Designing a minibinder against a Carnobacterium PTS component IIA

The target is the PTS family lactose-N,N'-diacetylchitobiose-beta-glucoside (Lac) porter component IIA from Carnobacterium.

Target sequence: MRDERTLNLTEQALKIILHAGDGKLLTTEALKHLENGESMQAEKKLDQAQESLRIARGTQMDVIQMETNGQKVPHLHLFAHAQDILMTATSEWTMATHIAVLVNKEDT

Starting minibinder sequence: DELERLLKRVLLRYIEFLKNSGAFEGVDVEEFFAEEDDDDELIALVNASERLLERYASEPGDEDEGRFIGEAFAAIIELAKEYLKEEKEDQ

Predicted complex (target, then binder):
């Protein structure tokens, strides 16, 4: 039987993974749009990715608050993976926004 | 059940990650799901995910990112199996 705190922390970790994963996929789609010269669609995908990453970061902060309230996070490897996915997705999004700017510069 | 819904979505997302990394080339992922005859959607997804992971592991990748994602996929599968054990054994 899982206690209520363990269940809640597991759900939060899965939410981080899900929303950060959305960010990674949307960023990849935006880059494909840039490769095809579809700047408007790329910008839309990057905006959508940014929102997903914002949600994931908010969820991450909620988990950090739960840890500082005196409980060790069960399934620590799951939470570590969630943070890794969030960090890689954030880095990819950041680079994609720079690439989008460079591409627009070349077009002007 | 929120946990069950999240487990399903995350498993499907990891299958997508592995497909995008070049894993499962020449594999019809939907055929793996069609081979499952369990009425419980999560059970079917876990069984299909295990078979996909075994296929992936039998072709050890040369990419650090692919290996990282595969190990995370395995961890999610184990978490889903623990969830199913709690739900099925409590009935």
């Amino acid at each position: 039987m899982r206690d209520e705190r363990t269940l809640n922390l597991t759900e939060q970790a899965l939410k981080i993974i899900l929303h950060a994963g959305d960010g990674k996929l949307l960023t990849t789609e935006a880059l494909k749009h840039l490769e095809n010269g579809e700047s408007m669609q790329a910008e839309k995908k990057l905006d959508q990715a940014q929102e997903s990453l914002r949600i994931a970061r908010g969820t991450q902060m909620d988990v950090i608050q739960m840890e500082t309230n005196g409980q060790k996070v069960p399934h620590l490897h799951l939470f570590a993976h969630a943070q890794d996915i969030l960090m890689t997705a954030t880095s990819e999004w950041t680079m994609a926004t720079h690439i989008a700017v460079l591409v627009n510069k070349e077009d002007t | 059940d929120e946990l069950e819904r999240l487990l399903k979505r995350v498993l499907l997302r990891y299958i997508e990650f592995l497909k995008n990394s070049g894993a499962f080339e020449g594999v019809d992922v939907e055929e793996f799901f069609a081979e499952e005859d369990d009425d419980d959607e999560l059970i079917a997804l876990v069984n299909a995910s295990e078979r996909l992971l075994e296929r992936y592991a039998s072709e050890p990748g040369d990419e650090d990112e692919g290996r990282f994602i595969g190990e995370a996929f395995a961890a999610i599968i184990e978490l889903a199996k623990e969830y199913l054990k709690e739900e099925k054994e409590d009935q």

All structures and outcomes described here are computed rather than measured, and real binding may differ from these predictions.

The starting design is the first incumbent, the best design so far, and the first variant adds p.Leu3Gln, p.Ala72Met and p.Glu86His. In binder helix 1, Leu3 rests against target Leu7 and Glu11; in helix 4, Ala72 meets target His81 and Glu86 meets target Arg2. The variant is predicted to bind less avidly than the incumbent. No reliable binding arrangement emerges, and the loss cannot be assigned to any one mutation.

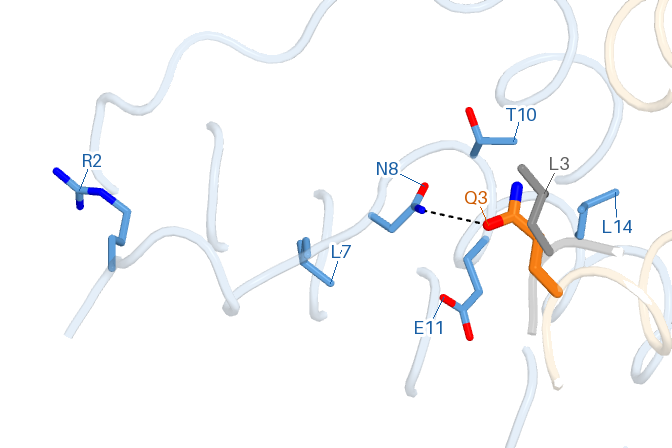
The p.Leu3Gln site near target Leu7 and Glu11, with the old side chain gray, the new one orange and target residues blue. Each close-up shows one of several predicted models, with close polar atoms joined by dashes; the text follows the consensus of the predictions, so the two can differ.

The mutation p.Glu65Tyr removes a negative charge from helix 4, close to the similarly charged target Glu92. In the prediction, the variant performs on par with the incumbent and is not kept. Tyr65 forms a hydrogen bond with target Lys24, but exchanging a possible repulsion for this bond brings no evident gain.

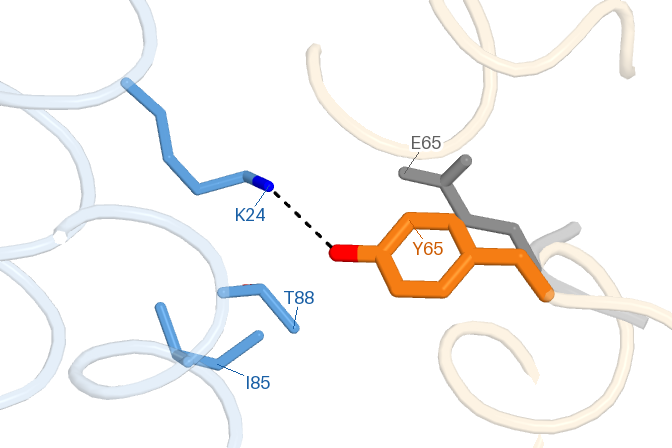
The p.Glu65Tyr site with target Lys24, Ile85 and Thr88.

The next variant combines p.Phe17Met, p.Phe68Leu and p.Glu82Asp. Binder Phe17 lies against target Gly21 and Leu25, Phe68 covers target His81, Asp84 and Ile85, and Glu82 has no lasting partner. The computed comparison finds it equivalent to the incumbent, which stays. Met17 reaches target Gly21, Lys24 and Leu25, Leu68 only grazes target His81 and Asp84, and Asp82 remains unengaged. Neither aromatic ring seems indispensable.

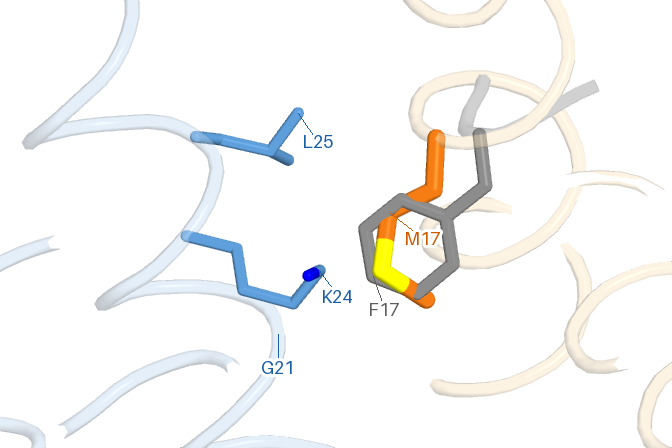
The p.Phe17Met site with target Gly21, Lys24 and Leu25.

The mutations p.Leu3Ile, p.Arg9Tyr, p.Phe17Gln and p.Glu86Ser come together. Binder Leu3 touches target Leu7 and Glu11, while the other three residues touch target Leu18, Leu25 and Arg2, respectively. With these changes, the binder is expected to bind less tightly than the incumbent. Its placement on the target is uncertain, leaving no contacts to explain why.

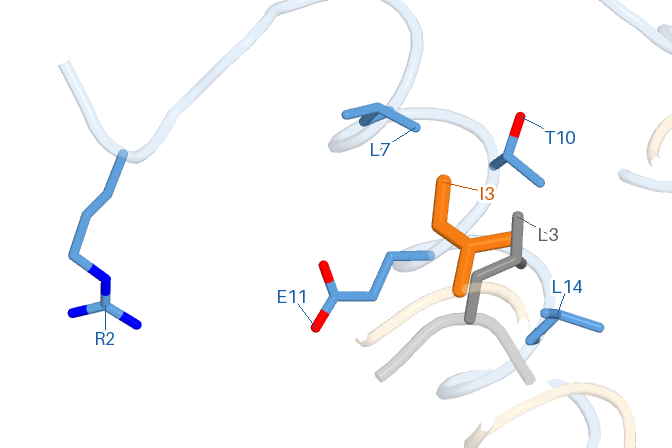
The p.Leu3Ile site with target Leu7, Thr10 and Glu11.

The mutation p.Leu6Met alters a helix 1 leucine seated against target Glu11, Leu14 and Lys15. The variant is predicted to bind less avidly than the incumbent. There is no dependable model of its complex, but branched leucine may fit this spot better than the more flexible methionine, although both are hydrophobic.

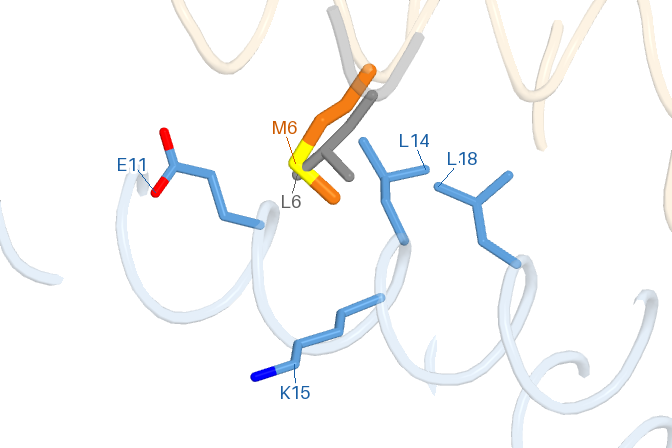
The p.Leu6Met site with target Glu11, Leu14 and Lys15.

The pair p.Leu7His and p.Glu82Arg changes binder Leu7, which touches target Leu14, and binder Glu82, which has no stable contact. The modelled variant performs far worse than the incumbent and cannot be placed reliably. Putting polar histidine into a leucine-to-leucine contact is a plausible cause, though the charge reversal at position 82 may contribute.

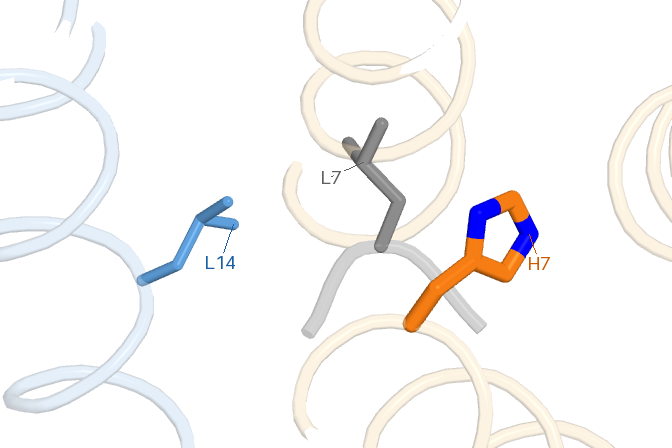
The p.Leu7His site with target Leu14.

The mutation p.Ala72Gly removes the methyl group that meets target His81. The computed comparison favors the variant, which becomes the incumbent. Gly72 only brushes that histidine, while binder Arg13 gains packing against target Leu18 and binder Val10 loses its contact with target Ile17. Glycine usually destabilizes a helix, but here the extra room may let the binder settle differently.

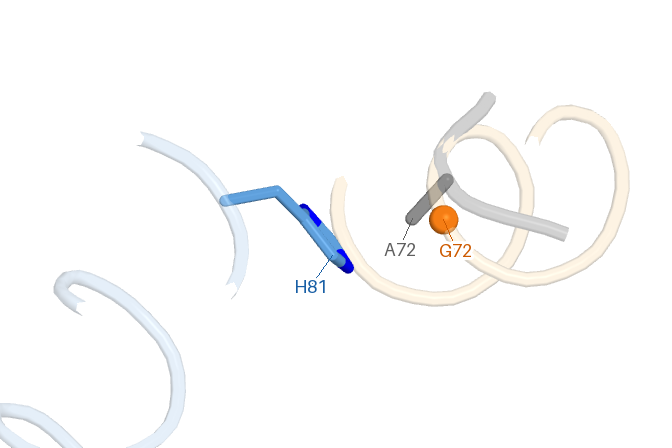
The p.Ala72Gly site with target His81.

On this background, p.Leu3Lys replaces the leucine lying against target Leu7 and Glu11. The binder is now expected to bind less tightly than the incumbent. Lys3 retains only the Glu11 contact, and packing is also lost between binder Glu2 and target Glu11 and between binder Arg13 and target Leu18. A positive charge near the glutamate apparently cannot replace hydrophobic contact with target Leu7.

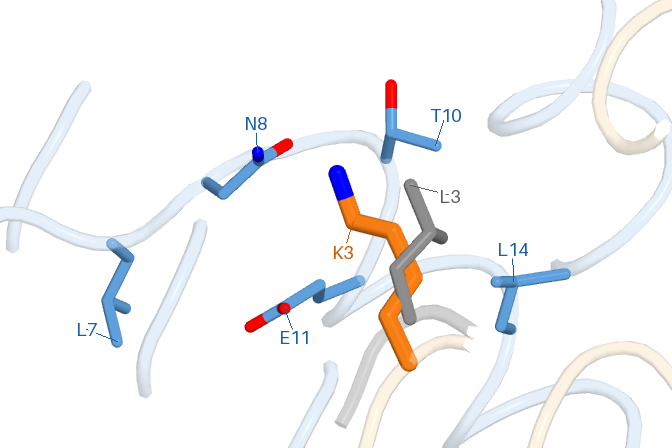
The p.Leu3Lys site with target Leu7 and Glu11.

The mutation p.Val10Glu changes a helix 1 valine in contact with target Leu14. The variant is predicted to bind far less avidly than the incumbent. No trustworthy arrangement is found, probably because a carboxylate is costly to strip of water and bury against a hydrophobic surface.

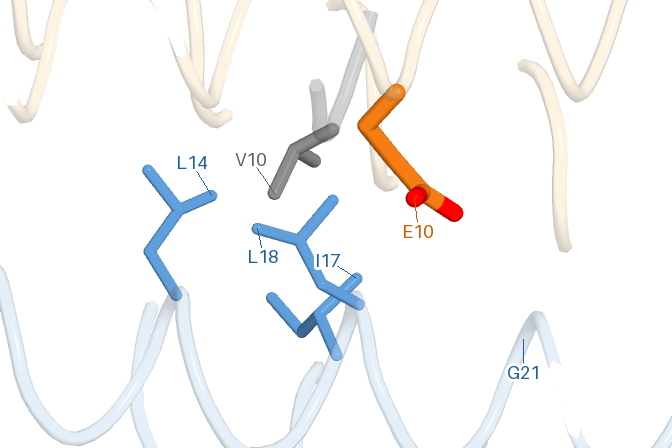
The p.Val10Glu site with target Leu14, Ile17 and Leu18.

Another variant carries p.Arg13Lys, p.Tyr14Trp and p.Asn20Thr. Binder Arg13 touches target Leu18 and Leu25 and forms a salt bridge with target Asp22. Binder Tyr14 meets target Ile17 and hydrogen bonds to target His81, while Asn20 skims target Leu25 and Thr28. In the prediction, the variant performs worse than the incumbent. Lys13 keeps the salt bridge but trades target Leu18 for Gly21, Trp14 lies against target Ile17 and Ile85, and Thr20 meets target Leu25. The lost histidine bond may matter, but its effect is not isolated.

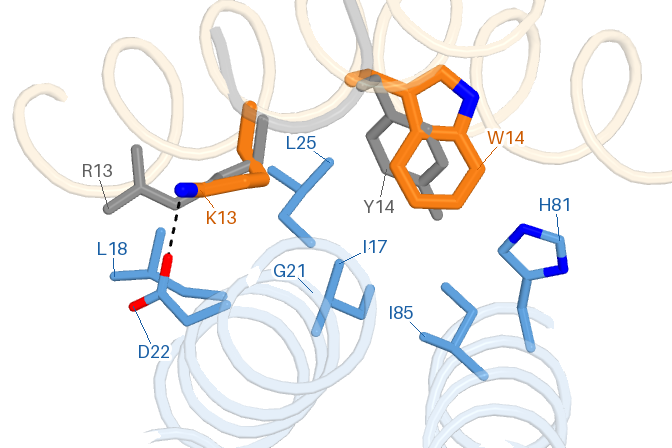
The p.Arg13Lys and p.Tyr14Trp sites with target Ile17, Asp22, His81 and Ile85.

The pair p.Arg13Gln and p.Glu16Arg replaces the arginine bridged to target Asp22 and a glutamate resting on target Leu25. This variant comes out ahead in the computed comparison and becomes the incumbent. Gln13 sits against target Leu18 and Gly21, hydrogen bonding to the backbone of that leucine and to target Asp22. Arg16 keeps the Leu25 contact and adds a salt bridge with target Glu29. A positive charge plausibly suits this acidic neighbor, though either mutation could supply the gain.

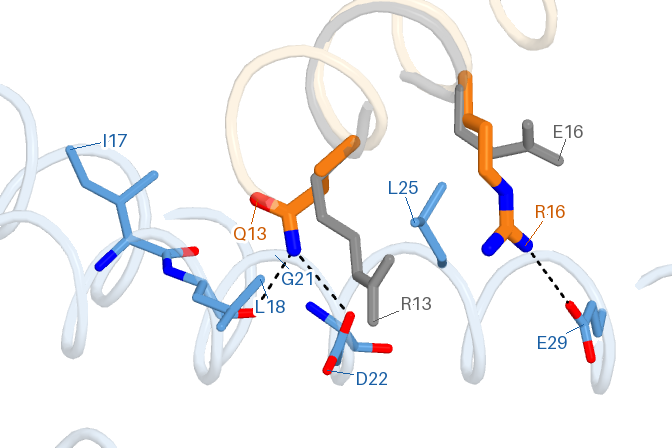
The p.Arg13Gln and p.Glu16Arg sites with target Leu18, Asp22, Leu25 and Glu29.

The mutation p.Glu65Arg reverses a charge that now pairs with target Lys24 while lying near target Glu92. With it, the binder is expected to bind about as tightly as the incumbent, which is retained. Arg65 finds no lasting partner, so the loss of an attraction and of a repulsion may cancel.

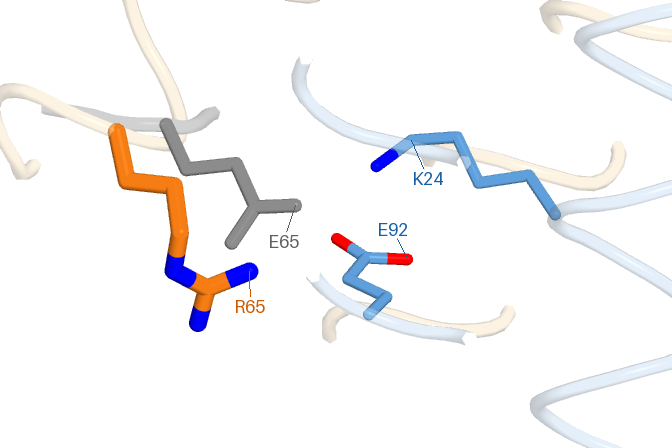
The p.Glu65Arg site with target Lys24 and Glu92.

The mutations p.Gln13Val, p.Phe17Val and p.Ile76Thr follow together. Binder Gln13 hydrogen bonds to target Leu18 and Asp22, Phe17 covers target Gly21, Lys24 and Leu25, and Ile76 lightly touches target Leu14, Ile17 and Leu78. The variant is predicted to bind more avidly than the incumbent and replaces it. Val13 meets target Gly21, Val17 meets target Leu25, and Thr76 grazes target Leu78. These reduced contacts do not explain the gain, although smaller side chains might let the helices fit together more easily.

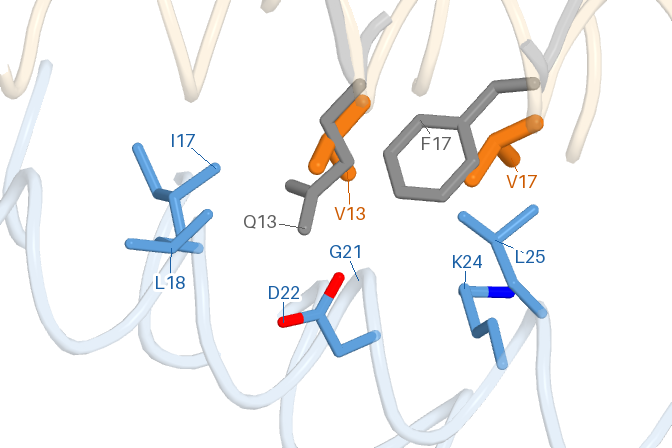
The p.Gln13Val and p.Phe17Val sites with target Gly21, Asp22 and Leu25.

The next variant combines p.Leu7Asn, p.Arg9Phe, p.Val17Leu and p.Asn20Gly. Binder Leu7, Arg9 and Val17 contact target Leu14, Leu18 and Leu25, respectively, and Asn20 skims target Leu25 and Thr28. As modelled, it performs worse than the incumbent. Asn7 scarcely reaches target Leu14, Phe9 keeps target Leu18, Leu17 meets target Lys24 and Leu25, and Gly20 has no stable contact. Weaker hydrophobic packing at position 7 would fit the earlier histidine result, though neither variant changes that position alone.

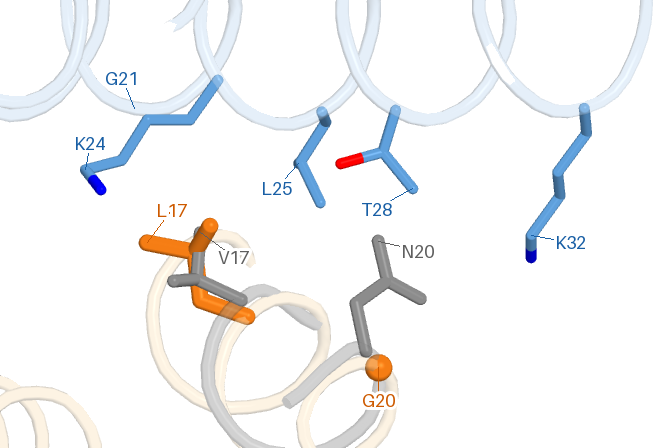
The p.Val17Leu and p.Asn20Gly sites with target Lys24, Leu25 and Thr28.

The mutations p.Arg9Val, p.Val13Tyr and p.Glu65Trp alter the arginine on target Leu18, the valine on target Gly21 and a glutamate now without a steady partner. The computed comparison puts the variant far behind the incumbent. Val9 keeps target Leu18, Tyr13 spreads over target Ile17, Gly21 and Leu25, and Trp65 meets target Lys24. However, binder Val10 and Val17 lose target Leu18 and Leu25, respectively, suggesting that the added bulk disturbs the seating of helix 1.

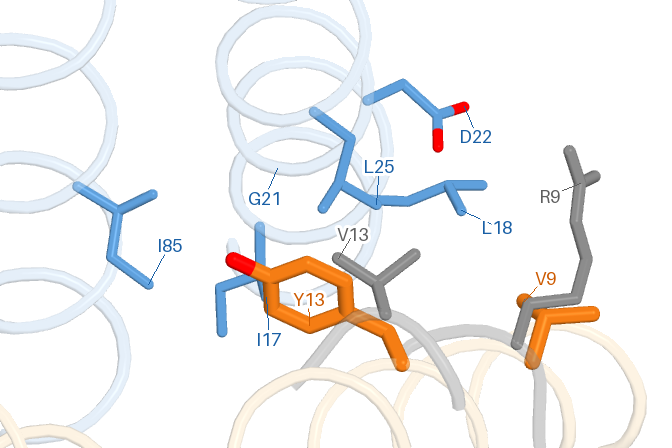
The p.Val13Tyr and p.Arg9Val sites with target Ile17, Leu18, Gly21 and Leu25.

Another variant joins p.Glu2Pro, p.Leu3Pro, p.Val13Gln and p.Glu65Trp. Binder Glu2 brushes target Glu11 and Lys15, Leu3 meets target Leu7, Val13 meets target Gly21, and Glu65 is unengaged. With these mutations, the binder is expected to bind far less tightly than the incumbent. Gln13 recovers its hydrogen bonds, Trp65 covers target Lys24, Ile85 and Thr88, and binder Asn20 engages target Leu25 and Thr28. Yet neither proline holds a contact, and binder Val10 loses target Leu18. The prolines may distort the start of helix 1, although Trp65, shared with the preceding variant, could also be responsible.

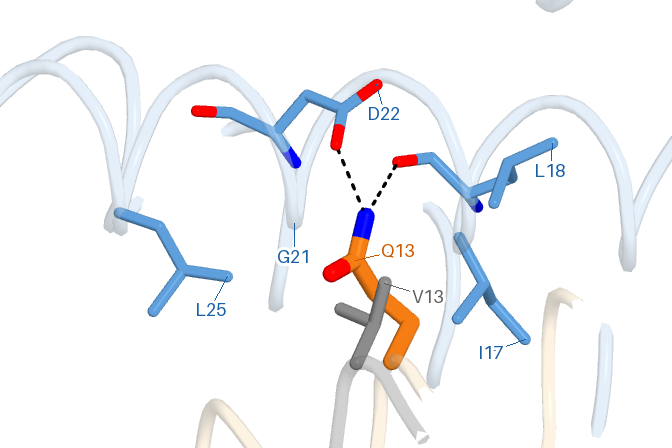
The p.Val13Gln site with target Leu18, Gly21 and Asp22.

The mutations p.Glu65Arg, p.Phe68Arg, p.Ala80Gly and p.Asp90Asn all fall in helix 4. Of the old residues, only Phe68 has steady contacts, with target His81, Asp84 and Ile85. The variant is predicted to bind more avidly than the incumbent and takes its place. Arg68 forms a salt bridge with target Asp84, while the others remain unengaged. Since p.Glu65Arg alone made little difference earlier, this bridge is a reasonable explanation, but no variant isolates it.

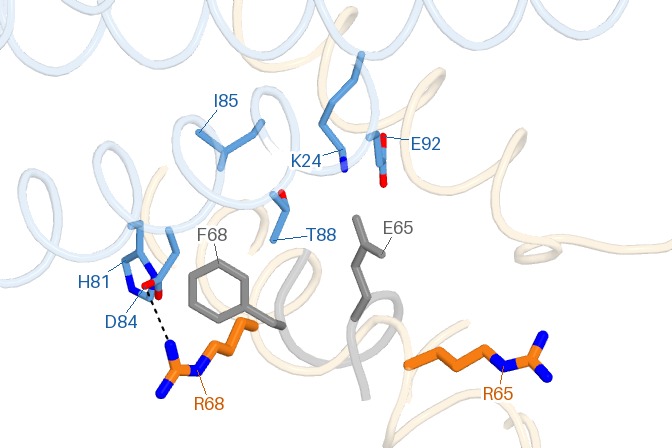
The p.Phe68Arg and p.Glu65Arg sites with target His81, Asp84, Ile85 and Glu92.

The mutation p.Tyr14Glu replaces a ring resting on target Ile17. In the prediction, the variant performs worse than the incumbent. Glu14 still touches that isoleucine and forms a hydrogen bond with target His81, but the bond may not repay the cost of a charge beside a hydrophobic residue.

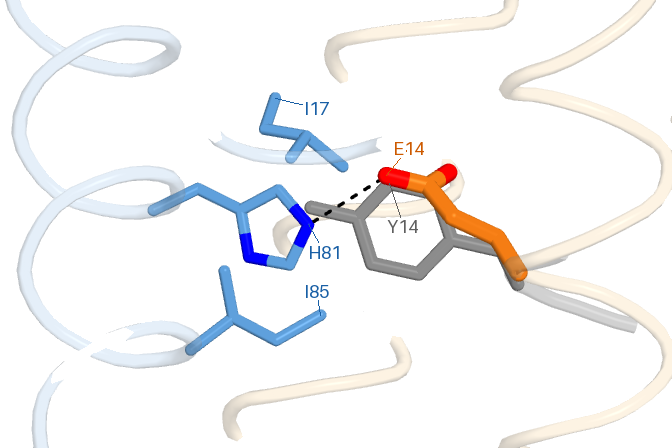
The p.Tyr14Glu site with target Ile17, His81 and Ile85.

The best design overall therefore differs from the start by p.Arg13Val, p.Glu16Arg, p.Phe17Val, p.Glu65Arg, p.Phe68Arg, p.Ala72Gly, p.Ile76Thr, p.Ala80Gly and p.Asp90Asn. It is predicted to perform far better than the starting design, and its interface is modelled with confidence.

Final sequence: DELERLLKRVLLVYIRVLKNSGAFEGVDVEEFFAEEDDDDELIALVNASERLLERYASEPGDEDRGRRIGEGFAATIELGKEYLKEEKENQ

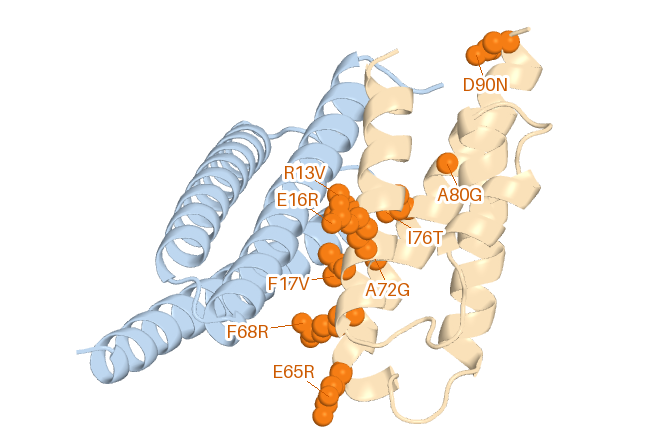
The final complex, with the target pale blue, the binder pale orange and side chains that differ from the start as orange spheres.

Against this target, the predictions favor a largely hydrophobic face on binder helix 1. Binder Leu3 covers target Leu7 and Glu11, while binder Leu6, Leu7 and Val10 gather around target Leu14. Binder Arg9 and Tyr14 flank them on target Leu18 and Ile17. Farther along, the favored combination has compact valines at positions 13 and 17, facing target Gly21, Lys24 and Leu25. Binder Arg16 also rests on target Leu25, although its earlier bridge to target Glu29 is absent from the final model.

On helix 4, the predictions favor glycine at position 72 and, as parts of combined changes, threonine at 76 and arginine at 68 opposite target Asp84. Binder Ile69 meets target Ile85, Leu79 meets target Thr10 and Leu14, and Glu86 pairs with target Arg2. The predictions disfavor lysine at binder position 3, methionine at 6 and glutamate at 10 or 14. Less certainly, because other mutations accompany them, they also disfavor polar residues at 7, prolines at 2 and 3, tyrosine at 13 and tryptophan at 14 or 65.